# Side-chain changes in a nanobody against a PadR-family regulator

The target is a PadR-family transcriptional regulator from Terriglobus, or possibly one domain of it. Its binding site joins a helix and the following loop to a strand and the start of another helix.

Target sequence: MSDLLLNAPDLMILLAILRLGEEAYGVPLCDEISSLTGKSAALASIYKTLERLEAAGLIASRMGQPSAERGGRAKRFVRVTDQGLRAIDHTRTSLNQLWQDVPSFANGAKTRGAR

Starting nanobody: QVQLQESGGGLVQAGGSLRLSCAVSGITFTILGTYWYRQAPGKQRELVAIIRLVGSTKYADSAKGRFTISRDNTKNTVYLQMDNLKPEDTAVYYCNAWTSTDDYWGQGTQVTVSS

Backbone model:
Amino acid sequence: MSDLLLNAPDLMILLAILRLGEEAYGVPLCDEISSLTGKSAALASIYKTLERLEAAGLIASRMGQPSAERGGRAKRFVRVTDQGLRAIDHTRTSLNQLWQDVPSFANGAKTRGAR
Amino acid sequence: QVQLQESGGGLVQAGGSLRLSCAVSGITFTILGTYWYRQAPGKQRELVAIIRLVGSTKYADSAKGRFTISRDNTKNTVYLQMDNLKPEDTAVYYCNAWTSTDDYWGQGTQVTVSS
Repeated sequence: MSDLLLNAPDLMILLAILRLGEEAYGVPLCDEISSLTGKSAALASIYKTLERLEAAGLIASRMGQPSAERGGRAKRFVRVTDQGLRAIDHTRTSLNQLWQDVPSFANGAKTRGAR
Repeated sequence: QVQLQESGGGLVQAGGSLRLSCAVSGITFTILGTYWYRQAPGKQRELVAIIRLVGSTKYADSAKGRFTISRDNTKNTVYLQMDNLKPEDTAVYYCNAWTSTDDYWGQGTQVTVSS
């Protein structure tokens, strides 16, 4: 089992890759991260994070399948590796344990199930 | 040993329906997405439908409104429900599993739609 605890940016990028599947690279990935954070993400910053995650073995990239494109340029794809999936699970488990019993801090949040 | 087994193909009259199944066995890694492709004689293999790890779907224009991809996680099986079939849907249908380690292909199942 990997001992890696992911920081929030790395966790968010790995989860975005899982959500986007075959579209997880380039502009679609940048757009997904910007949407999730509410802020414009710099493409160069995302690529630096992808390089670090790949060097750590958490993702793998490759050029497109032979049947995906003919006569055009091969499309780059990324996938989360088994090690990346384990890091996600480890981080989620740790965060869930830390999050237990932490109340909501949002004004107007509904916690009225309690009596 | 990972195996993908398609079933449910056959001969059907135009306007009819078929449900294809792709059962996955022998897997020890995570399926990140499952894809249905088809290939008619003399034509290139084309994407029909995608279901991603998170459950989102995507369809080729030729399949929209007639085909539905779905997943039963308890059986490790992905389905392609094909309604209102047309002679141009005649092809060998393949499932493809994109996983955290590699891609796996089934052998294909023949669908023949007669007029």

All structures and binding changes described here are computational predictions rather than observations. Numbering is sequential along each chain, not by an antibody scheme.

Target residues Leu18 to Glu23 form one side of the site, and Arg79 to Asp82, with Leu85, the other. Each variant is compared with the template, the best design so far. Changed residues always belong to the nanobody.

## Tyrosine in place of Arg52, glutamate in place of Thr99

This variant is far inferior by the score, and cannot be placed reliably on the target. In the template, Arg52 in CDR2 forms a salt bridge with target Glu22, while Thr99 in CDR3 only grazes target Arg79. Losing the bridge is a plausible cause, though the changes are not separated.

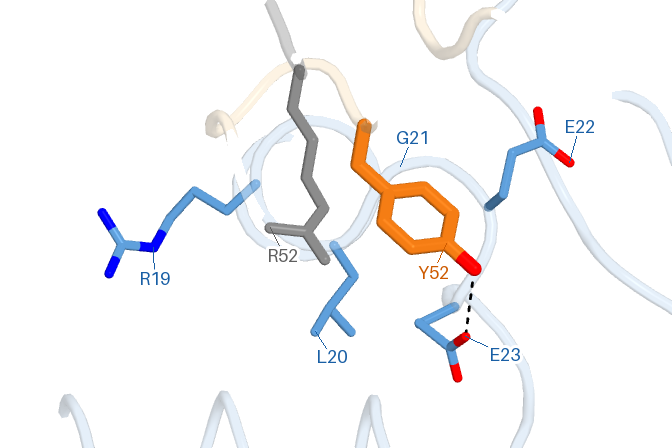
Tyrosine in place of Arg52 near target Arg19 to Glu23, with the old side chain gray, the new one orange and target residues blue. The close-ups each come from a single predicted structure, whose polar contacts are dashed; the description keeps to bonds found in a majority of the models.

## Asparagine in place of Tyr35, serine in place of Thr101

The model finds binding about as likely as before, and the template stays. CDR1 residue 35 stops packing against target Glu22, suggesting that its ring is dispensable. In CDR3, serine keeps the hydrogen bond to target Arg79, which runs through the backbone.

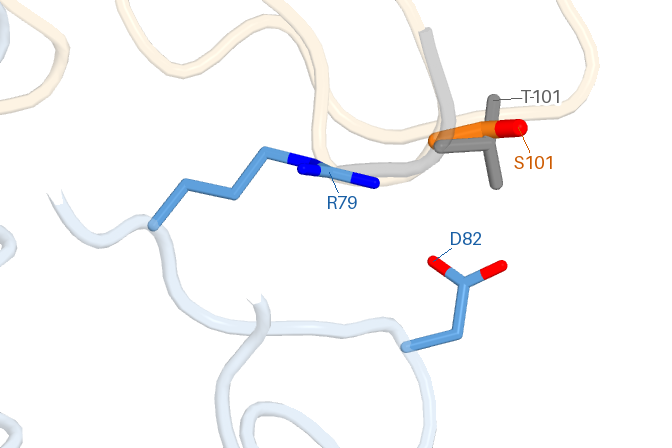
Serine in place of Thr101, with target Arg79 and Asp82.

## Asparagine in place of Ser100

This CDR3 change is expected to hurt. Both residues hydrogen-bond to target Asp82 and touch Thr81, but asparagine trades packing on Asp82 for Leu85. The longer amide may fit less well than a compact hydroxyl.

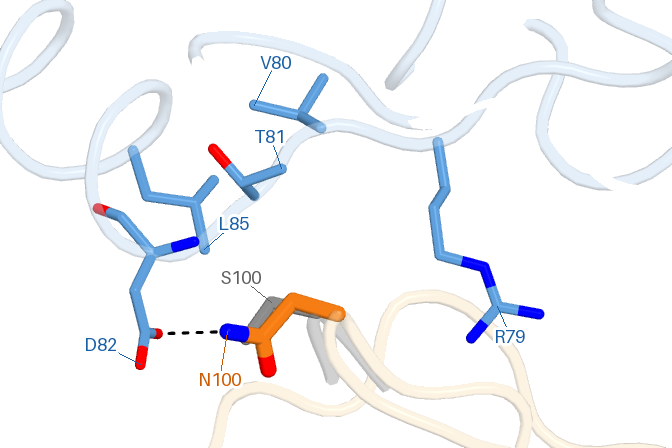
Asparagine in place of Ser100, with target Arg79 to Asp82 and Leu85.

## Asparagine in place of Arg52

By the model, this variant is much less likely to bind. The salt bridge with target Glu22 gives way to a hydrogen bond to the backbone of target Arg19. A short neutral group apparently cannot replace arginine's reach and charge.

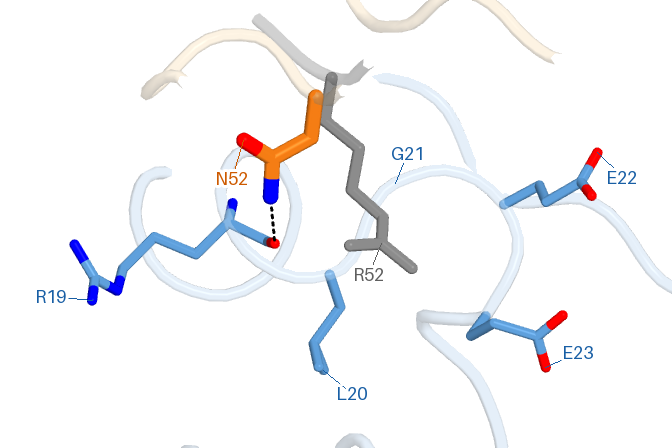
Asparagine in place of Arg52, with target Arg19 to Glu23.

## Asparagine in place of Ser100, glutamate in place of Asp102

The score rates this CDR3 pair inferior. Asn100 keeps the serine's contacts and adds target Leu85, while residue 102 still only brushes target Arg79. The contacts do not explain the decline, but asparagine also fares poorly alone.

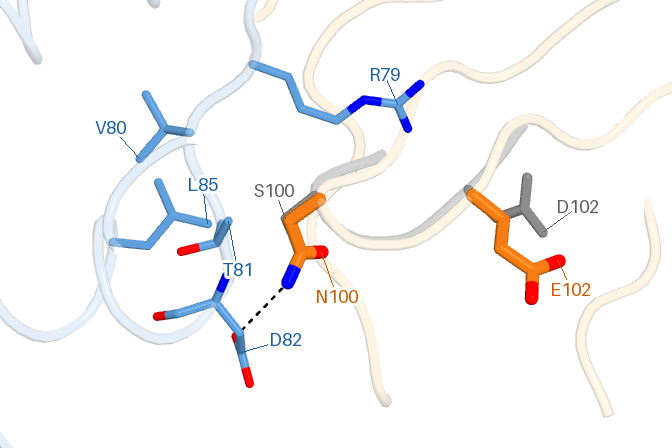
Asparagine in place of Ser100 and glutamate in place of Asp102, with target Arg79 to Asp82 and Leu85.

## Threonine in place of Ser100, alanine in place of Thr101

Together these changes are expected to help, and the variant becomes the template. Thr100 retains the hydrogen bond to target Asp82 and extends its packing to Val80 and Leu85. Ala101 keeps the backbone bond to target Arg79. Threonine's extra methyl may improve the fit, although neither change is tested alone.

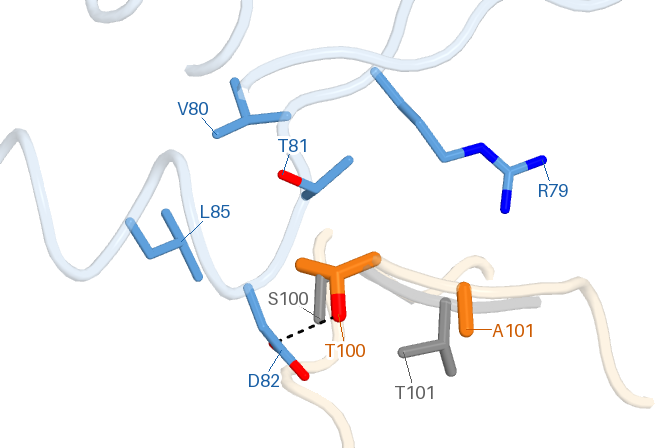
Threonine in place of Ser100 and alanine in place of Thr101, with target Arg79 to Asp82 and Leu85.

## Valine in place of Thr100

Valine makes binding less likely, by the model. Similar in shape to threonine, it keeps most of the packing and gains a backbone bond to target Arg79, but loses the hydrogen bond to Asp82. This points to a role for the hydroxyl.

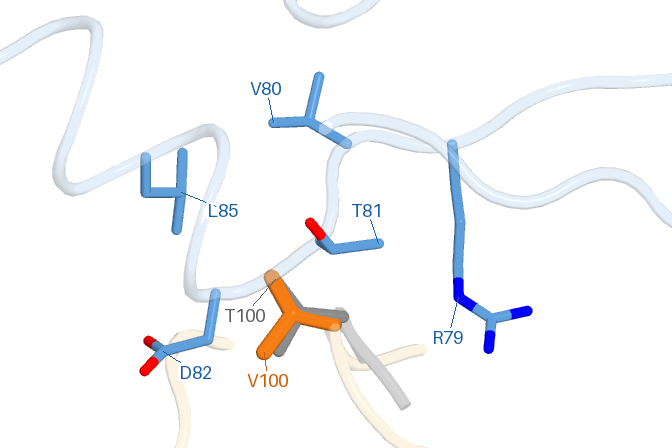
Valine in place of Thr100, with target Arg79 to Asp82 and Leu85.

## Serine in place of Asp102, glycine in place of Asp103

The result is inferior by the score. In the template's CDR3, Asp103 forms salt bridges with target Arg62 and Arg79, which Asp102 only skims. Neither replacement holds a lasting contact, so acidic character here probably suits the two arginines.

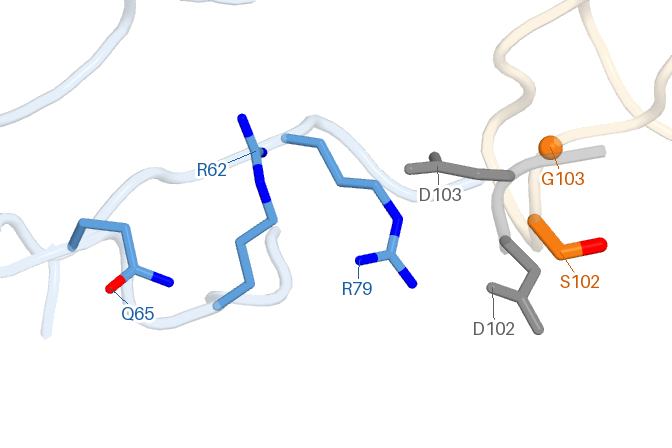
Serine in place of Asp102 and glycine in place of Asp103, with target Arg62, Gln65 and Arg79.

## Lysine in place of Arg52, asparagine in place of Thr100

These changes are expected to hurt greatly, and the model settles on no dependable arrangement. They alter the partners of both target Glu22 and Asp82. Lysine preserves charge but lacks arginine's broad hydrogen-bonding tip; since asparagine is already unfavorable at 100, lysine's share is uncertain.

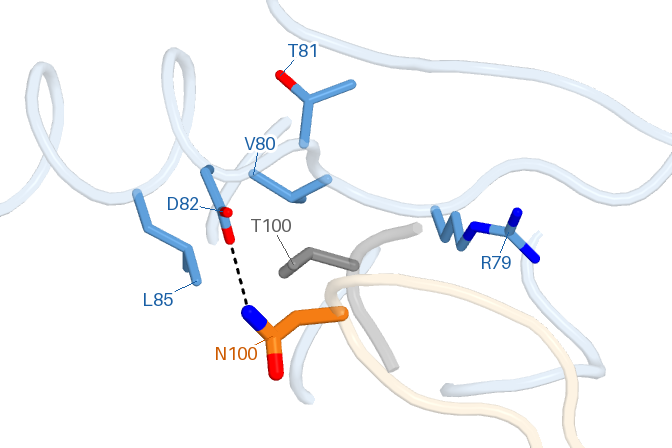
Asparagine in place of Thr100, with target Arg79 to Asp82 and Leu85.

## Isoleucine in place of Leu32, tyrosine in place of Ser56

The model judges this variant less likely to bind. CDR1 residue 32 moves its packing from target Arg79 to Leu18. In CDR2, Tyr56 packs against and hydrogen-bonds to target Arg19, which serine hardly reaches. Hydrogen bonds appear elsewhere, but nanobody Ile50 and Leu53 lose their packing, and Lys58 its salt bridge with target Glu23. These losses may outweigh the gains.

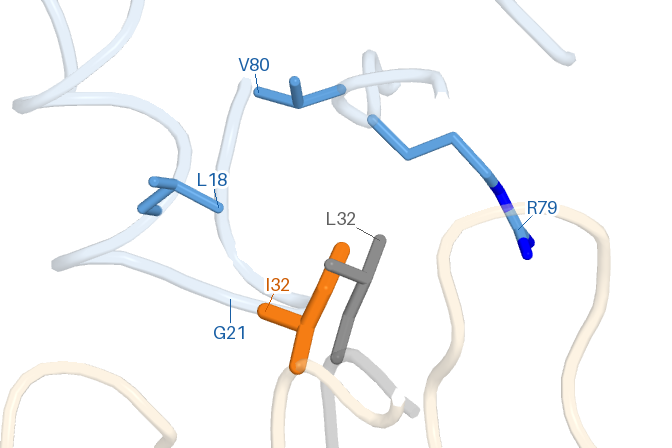
Isoleucine in place of Leu32, with target Leu18, Gly21, Arg79 and Val80.

## Valine in place of Thr99

By the score, valine is inferior here. In the current template Thr99 makes a backbone hydrogen bond to target Arg79, whereas valine scarcely meets that residue. The hydroxyl may help indirectly by shaping CDR3.

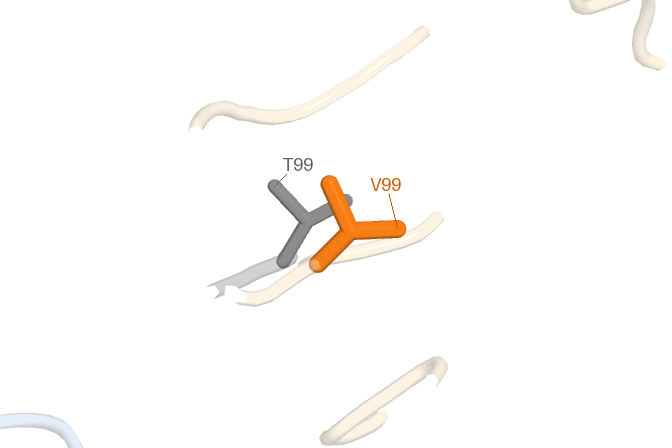
Valine in place of Thr99, with no target residue near enough to draw.

## Arginine in place of Trp98

The model finds this CDR3 variant more likely to bind, and it is carried forward. Tryptophan packs against target Gly21, Glu22 and Arg79. Arginine keeps the Arg79 packing, despite their like charges, and hydrogen-bonds to the backbone of target Val78. Nanobody Thr30 and Tyr35 gain hydrogen bonds to target Asp82 and Glu22 respectively, while Leu53 and Ala101 lose contacts. The benefit may lie in this wider adjustment.

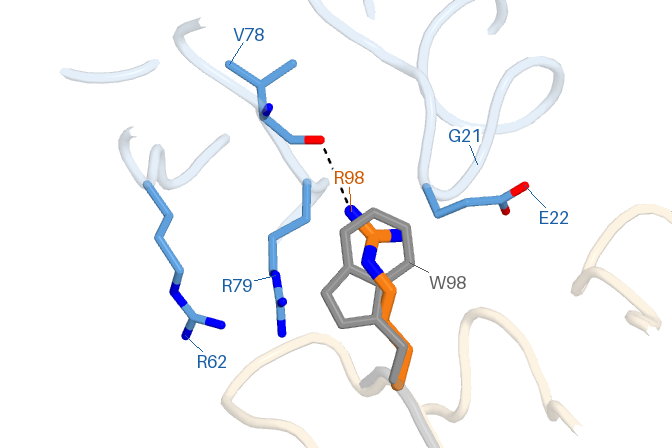
Arginine in place of Trp98, with target Gly21, Glu22, Arg62, Val78 and Arg79.

## Glutamate in place of Tyr35, arginine in place of Ala101

This pair is superior by the score and supplies the next template. Arg101 forms a salt bridge with target Asp82, where alanine has only glancing contact with target Arg62 and Arg79. Glu35 gives up tyrosine's packing and hydrogen bond with target Glu22, leaving two negative charges close together. Nanobody Thr30 and Arg98 also lose their new hydrogen bonds. The bridge may outweigh these costs, but its effect is not isolated.

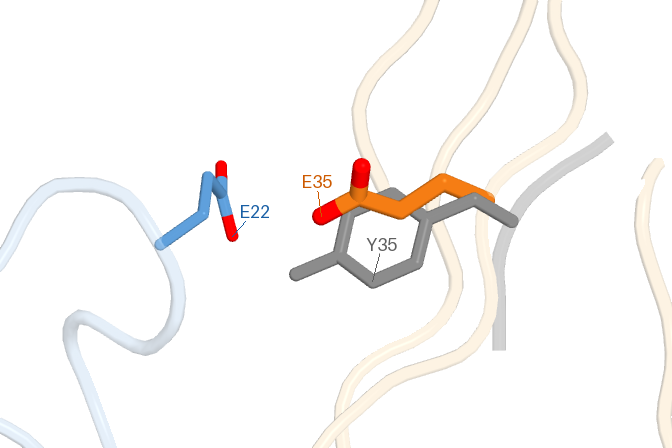
Glutamate in place of Tyr35, with target Glu22.

## Threonine in place of Arg52, arginine in place of Thr100

Binding becomes far less likely, by the model, and the nanobody's position is left uncertain. The changes remove the charge facing target Glu22 and put a long side chain where a small one fits against Thr81, Asp82 and Leu85. Either could be responsible.

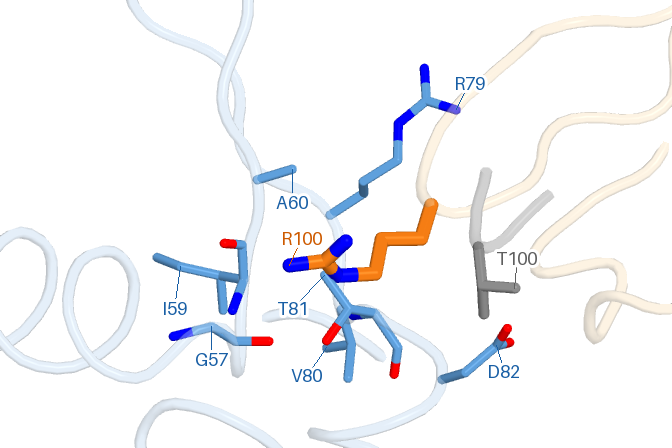
Arginine in place of Thr100, laid onto the template's pose, with target residues including Arg79 to Asp82.

## Phenylalanine in place of Leu32, serine in place of Val54

A large penalty is expected from this pair, which yields no trustworthy complex. In the template, Leu32 rests on target Arg79, and CDR2 Val54 on target Leu18 and Arg19. A ring may crowd the first spot, and serine may be too small and polar for the second.

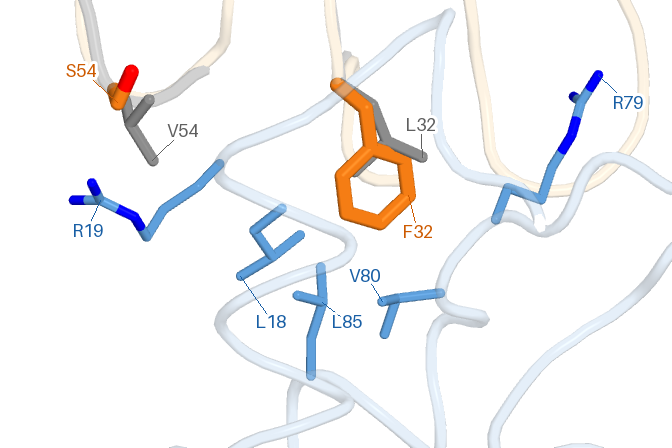
Phenylalanine in place of Leu32 and serine in place of Val54, laid onto the template's pose, with target Leu18, Arg19, Arg79, Val80 and Leu85.

## Tryptophan in place of Leu53

This CDR2 change is inferior by the score. Tryptophan packs against target Leu18, which leucine only grazes, but neighboring Val54 loses its own contact there. The added bulk seems to displace useful packing.

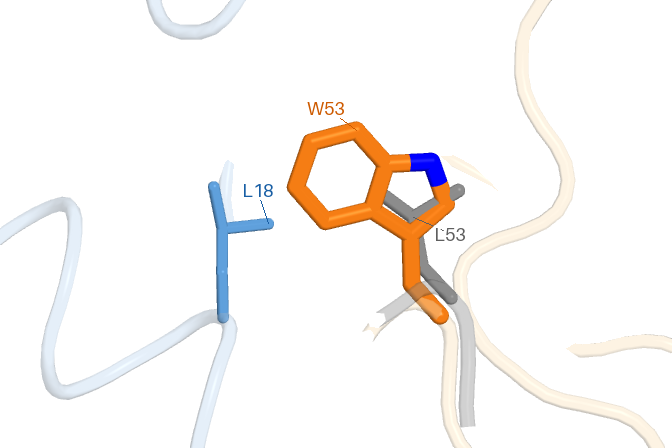
Tryptophan in place of Leu53, with target Leu18.

## The resulting design

The best design carries glutamate in place of Tyr35, arginine in place of Trp98, threonine in place of Ser100 and arginine in place of Thr101. It is far superior to the starting nanobody by the score, and its interface is predicted with confidence.

Final sequence: QVQLQESGGGLVQAGGSLRLSCAVSGITFTILGTEWYRQAPGKQRELVAIIRLVGSTKYADSAKGRFTISRDNTKNTVYLQMDNLKPEDTAVYYCNARTTRDDYWGQGTQVTVSS

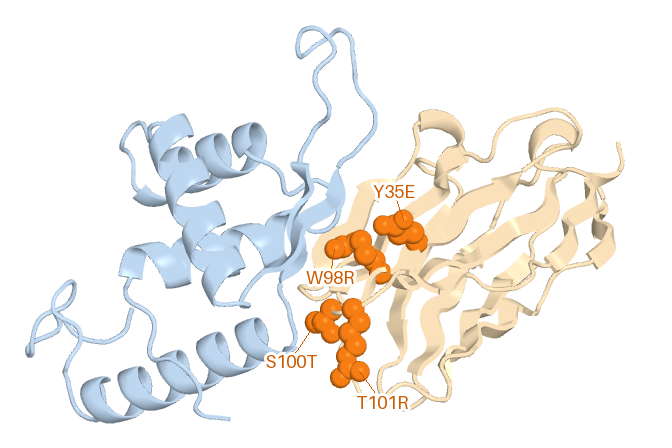
The final complex, with the target pale blue, the nanobody pale orange and side chains differing from the start as orange spheres.

## What the target wants from a binder

The predictions favor complementary charge on both sides of the site. Nanobody Arg52 pairs with target Glu22, and every variant replacing it fares far worse. Lys58 pairs with target Glu23, Arg101 with target Asp82, and Asp103 with target Arg79, although these bridges are not tested singly.

Position 100 appears to need a small hydroxyl-bearing side chain that bonds to target Asp82 while packing against Thr81 and Leu85. Threonine is preferred to valine at 99, and arginine to tryptophan at 98, where it ends up against target Glu22. Moderate aliphatic side chains, Leu32 and Val54, supply packing on target Arg79, Leu18 and Arg19. Position 35 seems tolerant, with no evidence that glutamate itself helps.

The predictions discourage replacing Arg52, putting asparagine or valine at 100, removing both CDR3 aspartates at 102 and 103, and adding aromatic bulk at 53.